Editing an antibody against ribosome-binding factor A

The surface this antibody covers on ribosome-binding factor A, from a Deltaproteobacteria bacterium, is mostly helical. It offers small side chains, an exposed proline and methionine, and a charged stretch of glutamate and arginine. The binder is an Fv, a pair of heavy and light variable domains. Every complex described here is modelled, and every binding outcome is a prediction from those models rather than a measurement.

Target: MPDERQEARRIIAEVARAVDRRLAVEVRELPGGERLQLVLTHGIHHTQTEVPVASVLSAAESPMARNELRLRVKRATDTMLFKPMPDHRLADVKPVPPPGGQSSFRSPRGRGGR

Starting antibody: VH: QVQLQESGPGLVKPSETLSLTCTVSGFSVSDDFWHWVRQAPGKGLEWLGVIDIDGNPTYNTPFTSRLTISVDTSKNQFSLKLSSVTAADTAVYYCARRDSFYALHWGQGTLVTVSS VL: EIVLTQSPDFQSVTPKEKVTITCRASQSIKKYLHWYQQKPDQSPKLLIKHATTLESGIPSRFSGSGSGTDFTLTINSLEAEDAATYYCQQGYDNPLTFGQGTKLEIK

Folding the sequences together gives this model.
């Protein structure tokens, strides 16, 4: 499935550029080969999210799938950029380091509407 | 093995709010896309809306003013509220899980009758 | 909104015969077309996803074909248990929409 992985990486790069031109994306394959980890970096800020390979490939064809991928990247980016400074900043606070390893997680914001 | 079970009152009075819950087993409600679809007796299928992994709903246009879809992660449930119901809202209501190609995997359905 | 039109609305078929049901989309939906079987008092069951992919556990007598706007569900050698209503659904763009259904009876 190397062609699918290469195509998925291309689609993710296109979507990330459309969200924010300064956004860097590293794509990592997760065990099992069906999911990708997206490591997003904007300046000193970073975050991660996960997506199914099949959903990314659908984003090249389906407007619904493309918009959903765009919104996932945008929300992760906005959360990363608008995170408040830790309260201990004034006493030798260090930035949160970039994610160094693979992390399997979905958005922690699976809260009900309203 | 993911299982979906709808629950809620089977009878709702006109002008009131229809409220249903879908309980998800075998998977986290925070990790996928969850749909509501209905079917009036003897009629076809009508998509109502979806809620994404971030808790953001998308509603079918005729329902945007009356429909609320929400998630309760503590109970592993997602819910539907449809306000100002009439007899036209009598239907079997299904919750469904979406796969990566946007096909639906359905719950068992629950009949809601809107009657005085 | 993408309209799906099925043909026929109703069909009575002898067992062992080949059955075809068509679904036409009002615009190209590529291969984002799915087929469901619904028996009385049951929820819809996914048969075919992405136009041609047979869902796990579905008998091989079911097959799907097509892309773009014209799609076909085929049942080779119909069995009595195949009496049901069949729906197509597009997953290409919101809102998700369904065909009006095709009721299939055994004679």
């Amino acid at each position: 499935m190397p062609d699918e992985r290469q195509e998925a990486r291309r689609i993710i790069a296109e979507v990330a550029r459309a969200v924010d031109r300064r956004l860097a994306v590293e794509v990592r394959e997760l065990p099992g080969g069906e999911r990708l980890q997206l490591v997003l970096t904007h300046g000193i800020h970073h975050t991660q999210t996960e997506v199914p390979v099949a959903s990314v490939l659908s984003a090249a064809e389906s407007p619904m799938a493309r918009n959903e991928l765009r919104l996932r990247v945008k929300r992760a980016t906005d959360t990363m950029l608008f995170k408040p400074m830790p309260d201990h900043r004034l006493a030798d606070v260090k930035p949160v380091p970039p994610p160094g390893g693979q992390s399997s997680f979905r958005s922690p914001r699976g809260r009900g509407g309203r | 093995q993911v299982q979906l079970q709808e629950s809620g009152p089977g009878l709702v009075k006109p002008s009131e709010t229809l409220s249903l819950t879908c309980t998800v087993s075998g998977f986290s409600v925070s990790d996928d896309f969850w749909h509501w679809v209905r079917q009036a007796p003897g009629k076809g299928l009508e998509w109502l809306g979806v809620i994404d992994i971030d808790g953001n709903p998308t509603y079918n246009t005729p329902f945007t003013s009356r429909l609320t879809i929400s998630v309760d992660t503590s109970k592993n449930q997602f819910s539907l509220k449809l306000s100002s119901v009439t007899a036209a809202d009598t239907a079997v209501y299904y919750c469904a899980r979406r796969d990566s190609f946007y096909a639906l995997h359905w719950g068992q359905g629950t009949l809601v009758t809107v009657s005085s | 909104e993408i309209v799906l039109t099925q043909s026929p609305d109703f069909q009575s078929v002898t067992p062992k015969e080949k059955v075809t049901i068509t679904c036409r989309a009002s615009q190209s939906i590529k291969k984002y077309l799915h087929w469901y079987q619904q028996k009385p008092d049951q929820s819809p069951k996914l048969l075919i996803k992405h136009a041609t992919t047979l869902e796990s556990g579905i008998p091989s007598r079911f097959s799907g074909s097509g892309s773009g706007t014209d799609f076909t569900l085929t049942i080779n050698s119909l069995e009595a248990e195949d009496a049901a209503t069949y729906y197509c659904q597009q997953g290409y763009d919101n809102p998700l929409t369904f065909g009006q259904g095709t009721k299939l009876e055994i004679k």

Residues are numbered sequentially along each chain, not by an antibody scheme. At the start, the light chain lies against target S58 and E61 through M64. The third heavy loop meets target A54, M64, A65 and E68, while the first two heavy loops reach target E68, R72 and R75. Each step edits the current lead, initially this antibody, and is compared with it.

Step 1 is heavy R98N, in the third heavy loop, where the arginine forms a salt bridge with target E68. With R98N, the modelled complex seems far more loosely bound, and the edit is dropped. No reliable binding pose emerges. Asparagine is short and neutral, so it probably cannot reach the glutamate well enough to replace the lost interaction.

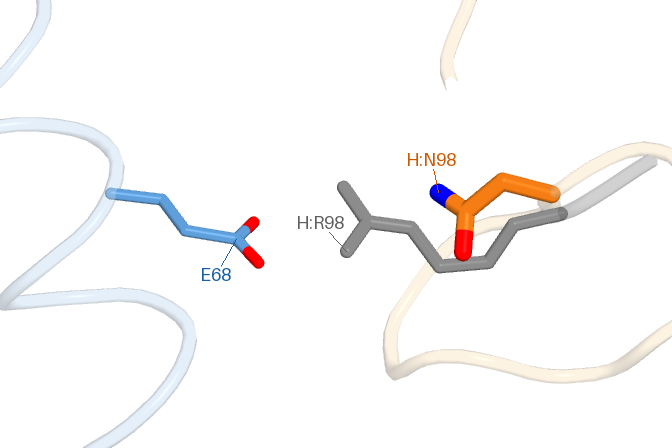
Heavy R98N is shown with target E68, with the old side chain in gray, the new one in orange and the target residue in blue. Here and below, any dashes link polar atoms that lie close in one sampled model; a bond that most other predictions lack is treated as absent in the text.

Step 2 combines heavy R98N with heavy I53L, changing a second-loop isoleucine that rests against target R72. The pair is predicted to leave the antibody binding far less tightly, and is set aside. Again the pose is uncertain. Since R98N alone does similar damage, this says little about leucine.

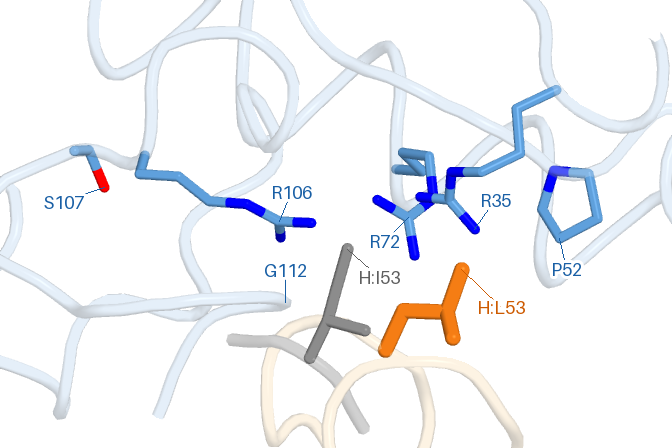
Heavy I53L is shown with target residues including R35, P52 and R72.

Step 3 is heavy Y102K. This third-loop tyrosine lies against target M64, A65 and E68 and hydrogen bonds to the glutamate. The Y102K variant is expected to bind far less strongly, so the lead stands. With no dependable pose, contacts cannot explain the loss. One possibility is that another positive charge is unwelcome in a loop already carrying heavy R98.

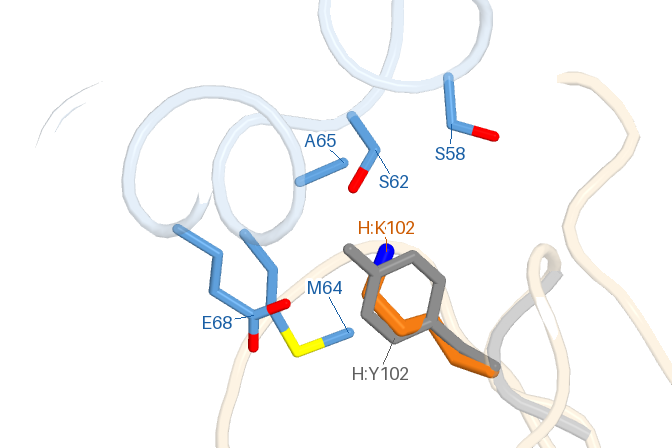
Heavy Y102K is shown with target S58, S62, M64, A65 and E68.

Step 4 is heavy N56W, at a second-loop position that only grazes target R75. In this model, N56W appears to leave the antibody no better or worse at binding, and it is not kept. The pose shifts, the tryptophan meets target S107 and P108, and heavy P57 also reaches that proline, while heavy F101 leaves target A54. The gains and the loss may simply offset each other.

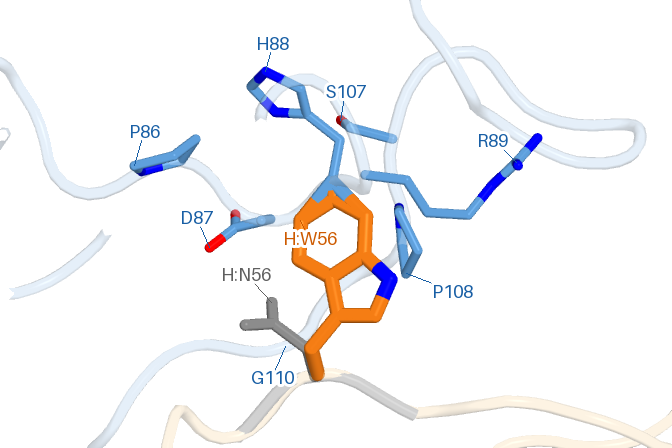
Heavy N56W is shown with target residues including S107, P108 and G110.

Step 5 is light Y32F, in the first light loop. The tyrosine sits against target S58, E61 and S62 and hydrogen bonds to the first two. With Y32F, the modelled complex seems more tightly bound, and this becomes the current lead. Phenylalanine keeps the packing but lacks the hydroxyl for those bonds. As the pose shifts, heavy S30 gains a backbone hydrogen bond to target R75, and heavy D31 gains one to target R72 plus a salt bridge to target R75. Losing the hydroxyl may let the whole antibody settle more favorably.

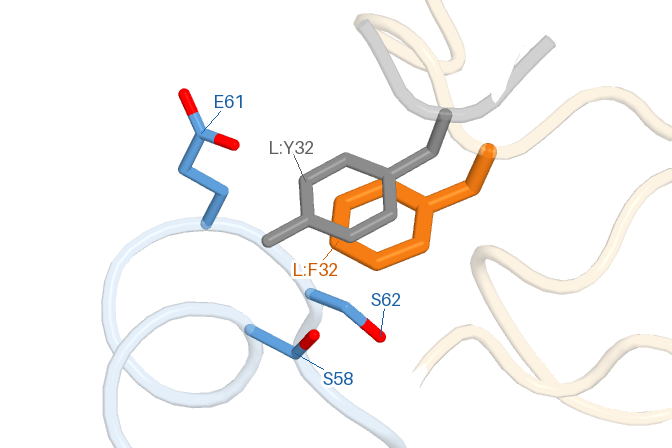
Light Y32F is shown with target S58, E61 and S62.

Step 6 pairs heavy D31Y with heavy S100N. The aspartate holds target R72 and R75, while the serine touches target A54 and hydrogen bonds to target S55 and S58. These edits are predicted to leave the antibody binding less tightly, and are dropped. Heavy Y31 reaches target P97, S103 and F105 but loses the salt bridge, whereas heavy N100 preserves the serine's hydrogen bonds. The lost charge pair is a plausible cause, though neither edit is tested alone.

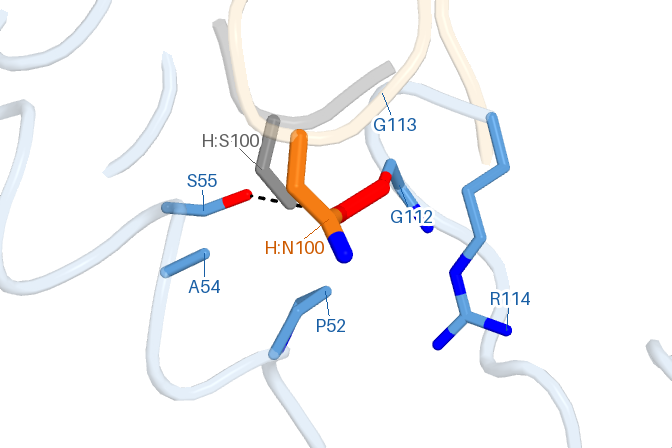
Heavy S100N is shown with target residues including P52, A54 and S55.

Step 7 makes heavy D32G and heavy Y59F. The first-loop aspartate forms a salt bridge with target R72, and the tyrosine has no lasting contact. This variant is expected to bind less strongly, and the lead is unchanged. Neither new residue engages the target, and heavy S30 and D31 lose their bonds to the target arginines too. Glycine may both remove a useful charge and loosen the loop, although Y59F could contribute.

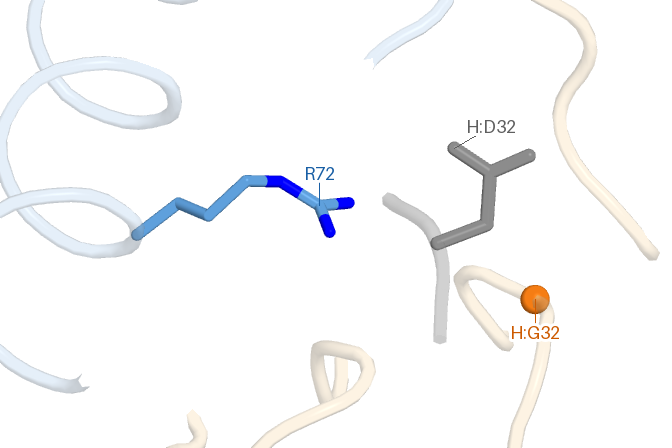
Heavy D32G is shown with target R72.

Step 8 makes heavy S30G and heavy T58F. The serine bonds through its backbone to target R75, while the threonine makes no consistent contact. In this model, the pair appears to leave the antibody worse at binding, and it is not kept. Glycine retains the backbone bond and phenylalanine finds no steady partner, but heavy F33 loses touch with target L71. These contacts do not clearly assign the loss to either edit.

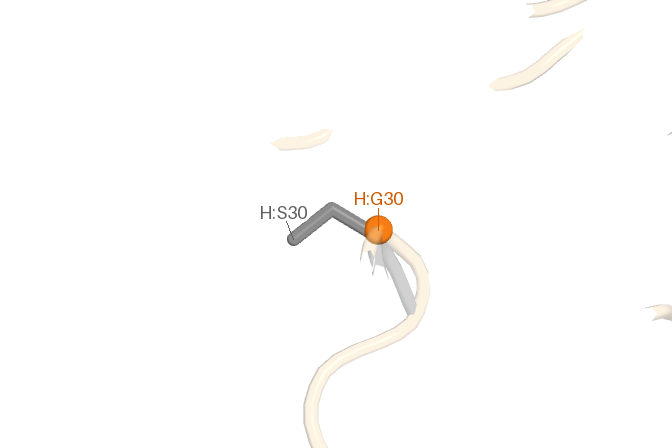
Heavy S30G is shown, with no target residue near enough to draw.

Step 9 is heavy Y102E, replacing the tyrosine that contacts target M64, A65 and E68. With Y102E, the modelled complex seems more tightly bound, and the edit joins light Y32F in the current lead. The glutamate itself touches only target A65. In the shifted pose, however, heavy R98 meets target M64, heavy S100 moves from target A54 to P52, and light Y92 forms a backbone hydrogen bond with target M64. An acid may balance nearby heavy R98 where lysine would repel it, and the tyrosine's bond to target E68 looks dispensable.

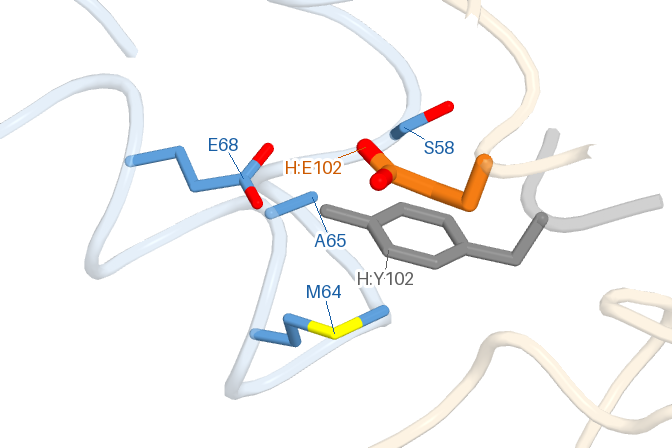
Heavy Y102E is shown with target S58, M64, A65 and E68.

Step 10 combines heavy R98H and heavy E102F. The arginine touches target M64 and pairs with target E68, and the glutamate touches target A65. Together the edits are predicted to leave the antibody binding more tightly, and both enter the current lead. Histidine hydrogen bonds to target E68, phenylalanine covers target M64 and A65, and heavy S100 bonds to target S55, although heavy D32 now sits near the like charge of target E68. A salt bridge from heavy position 98 thus seems unnecessary here. The edits may work as a unit, exchanging opposite charges for a polar contact and a nonpolar one, but their shares cannot be separated.

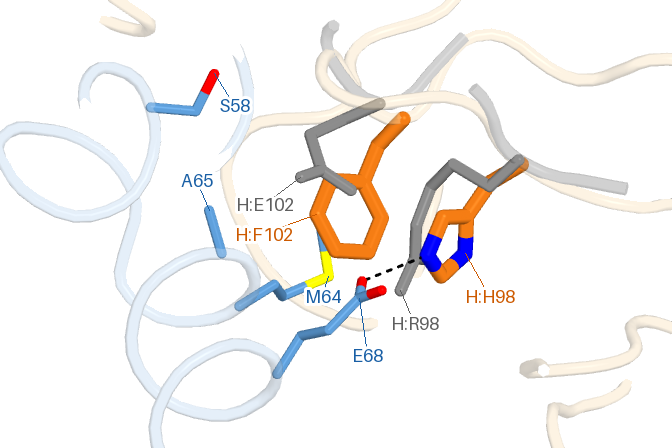
Heavy R98H and E102F are shown with target S58, M64, A65 and E68.

Step 11 makes heavy F102I and light D93T. The phenylalanine covers target M64 and A65, and the aspartate, in the third light loop, rests against target P63. This variant is expected to bind about as strongly, so the lead stays. Isoleucine keeps contact with target M64, while threonine only brushes the surface. Light Y92 trades a bond to the target E61 backbone for one to that of M64, which may help compensate.

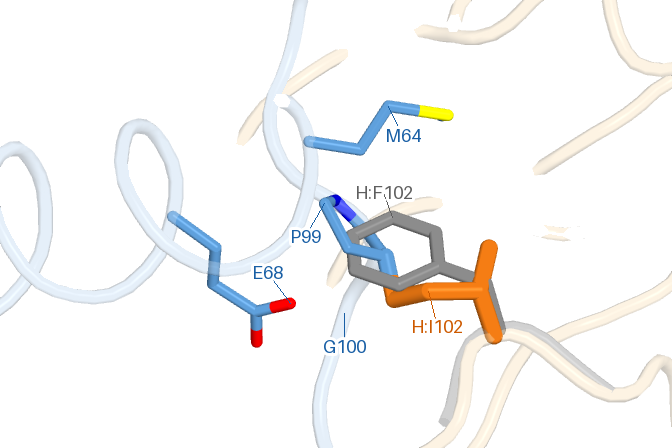
Heavy F102I is shown with target M64, E68, P99 and G100.

Step 12 makes heavy F33W and light N94Y. The phenylalanine lies against target E68 and L71, and the asparagine against target M64. In this model, the pair appears to leave binding no better or worse, and it is not kept. Tryptophan extends to target R72, and tyrosine stays on target M64. Larger rings seem to fit here without adding a net benefit.

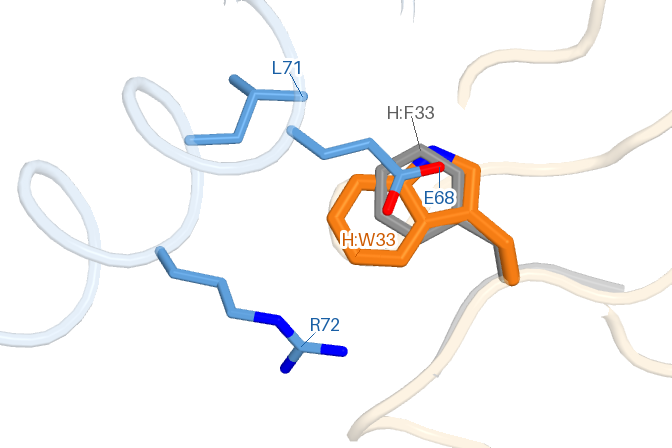
Heavy F33W is shown with target E68, L71 and R72.

Step 13 makes heavy I53N and heavy S100R. The isoleucine now lies across target L71, R72 and R75, with a backbone bond to the last, and the serine contacts target A54, S55 and S58. With these edits, the modelled complex seems far more loosely bound, and both are dropped. Asparagine makes only a hydrogen bond to target R72, and arginine loses the bond to target S55. The heavy D31 salt bridge and the heavy F101 contact with target A54 also disappear. Lost nonpolar packing and a bulky cation in a small site could each be responsible.

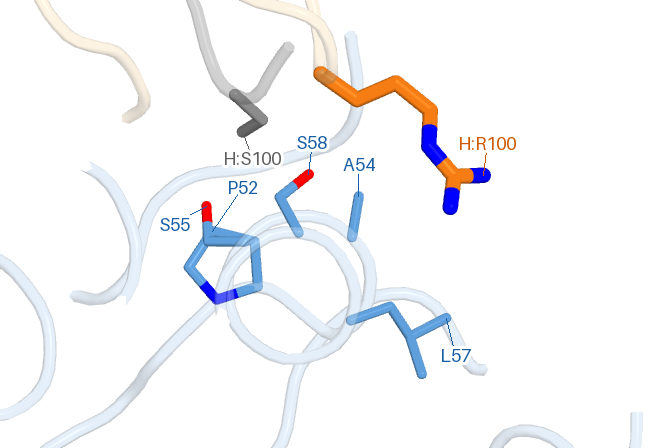
Heavy S100R is shown with target P52, A54, S55, L57 and S58.

Step 14 is heavy S30T, at the serine whose backbone bonds to target R75. S30T is predicted to leave the antibody binding about as tightly, and the lead stands. Threonine makes the same bond, as is reasonable for an interaction that does not use the side chain.

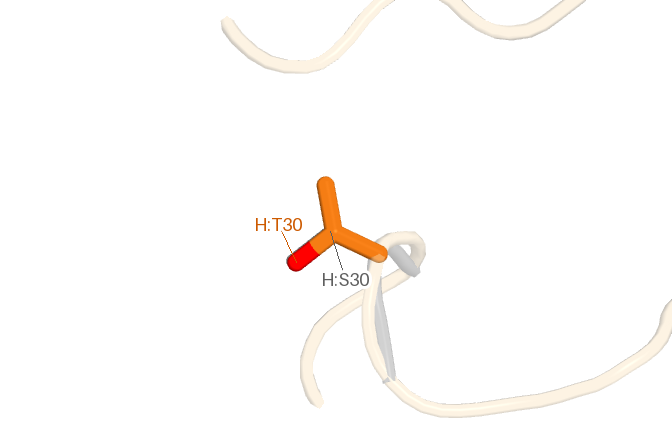
Heavy S30T is shown, with no target residue within drawing range.

Step 15 is light N94Y alone, replacing the asparagine beside target M64. The N94Y variant is expected to bind about as strongly, and is not carried forward. Tyrosine touches the same methionine, while heavy F33 slips off target L71. As in step 12, extra bulk seems to offer little.

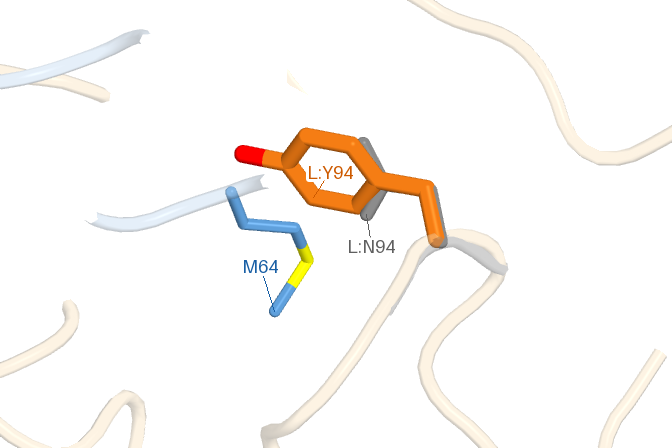
Light N94Y is shown with target M64.

Step 16 makes heavy S30G and heavy F102G, at the residues contacting target R75 and target M64 and A65, respectively. In this model, the pair appears to leave the antibody no better or worse at binding, and the lead stays. Heavy G30 keeps its backbone bond, while heavy G102 scarcely reaches target M64. Light Y92 gains a backbone bond to that methionine, and heavy D32 is no longer close to target E68. These adjustments may make up for the missing ring.

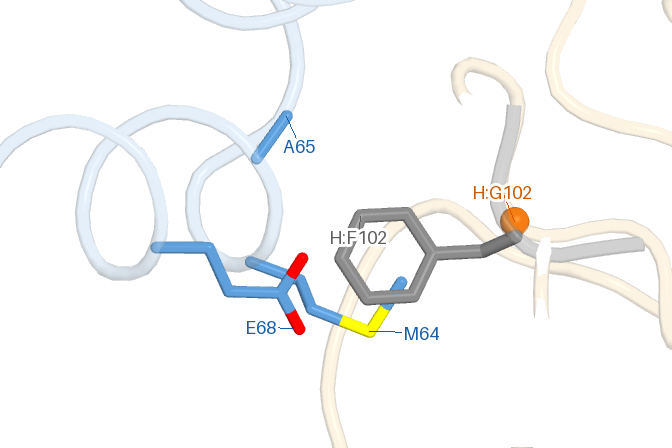
Heavy F102G is shown with target M64, A65 and E68.

Step 17 makes heavy D54Q and light N94G. The aspartate, originally paired with target R75, only skims target L71 and R75 in the current lead, and the asparagine touches target M64. With these edits, the modelled complex seems about as tightly bound, and neither is kept. Glutamine remains peripheral and glycine largely gives up the methionine contact, suggesting that neither original side chain carries much of the binding.

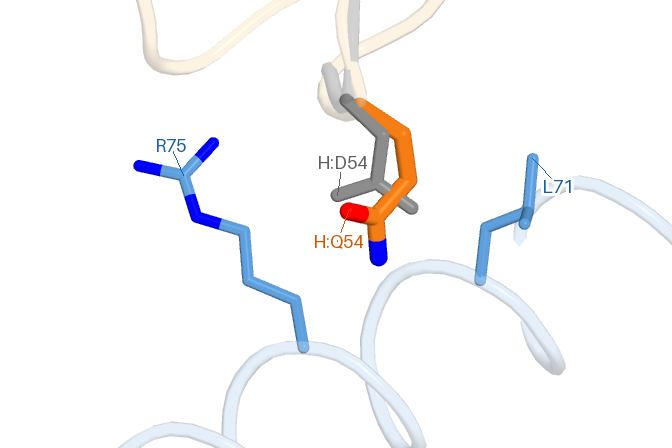
Heavy D54Q is shown with target L71 and R75.

The best design overall is the lead from step 10, predicted to bind far more strongly than the start. It carries light Y32F, heavy R98H and heavy Y102F, the last reached by way of glutamate.

Final antibody: VH: QVQLQESGPGLVKPSETLSLTCTVSGFSVSDDFWHWVRQAPGKGLEWLGVIDIDGNPTYNTPFTSRLTISVDTSKNQFSLKLSSVTAADTAVYYCARHDSFFALHWGQGTLVTVSS VL: EIVLTQSPDFQSVTPKEKVTITCRASQSIKKFLHWYQQKPDQSPKLLIKHATTLESGIPSRFSGSGSGTDFTLTINSLEAEDAATYYCQQGYDNPLTFGQGTKLEIK

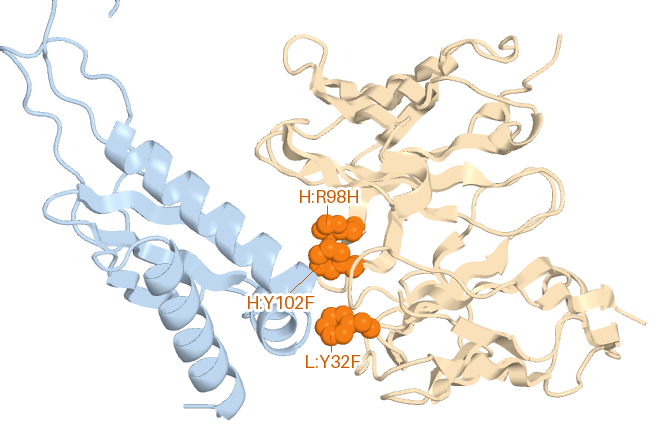
The final complex is shown with the target in pale blue, the antibody in pale orange and side chains that differ from the start as orange spheres.

Against this target, the predictions favor acidic residues at heavy 31 and 32 facing target R75 and R72, with a nonpolar side chain at heavy 53 and an aromatic one at heavy 33 beside target L71. They also favor a small hydrogen-bonding residue at heavy 100, near target S55 and S58. All of these preferences rest on paired edits. Heavy 98 does best with a side chain that can bond to target E68, such as histidine alongside heavy F102, and light 32 does better with phenylalanine than tyrosine. Light Y92 and L96, never edited, cover the stretch from target E61 to M64.

The models are more tolerant at heavy 30, 54 and 56 and light 93 and 94, and even heavy 102 accepts very different side chains in a suitable setting. They argue against asparagine at heavy 98, lysine at heavy 102, stripping the acids from the first heavy loop, and combining a polar heavy 53 with a bulky, positive heavy 100.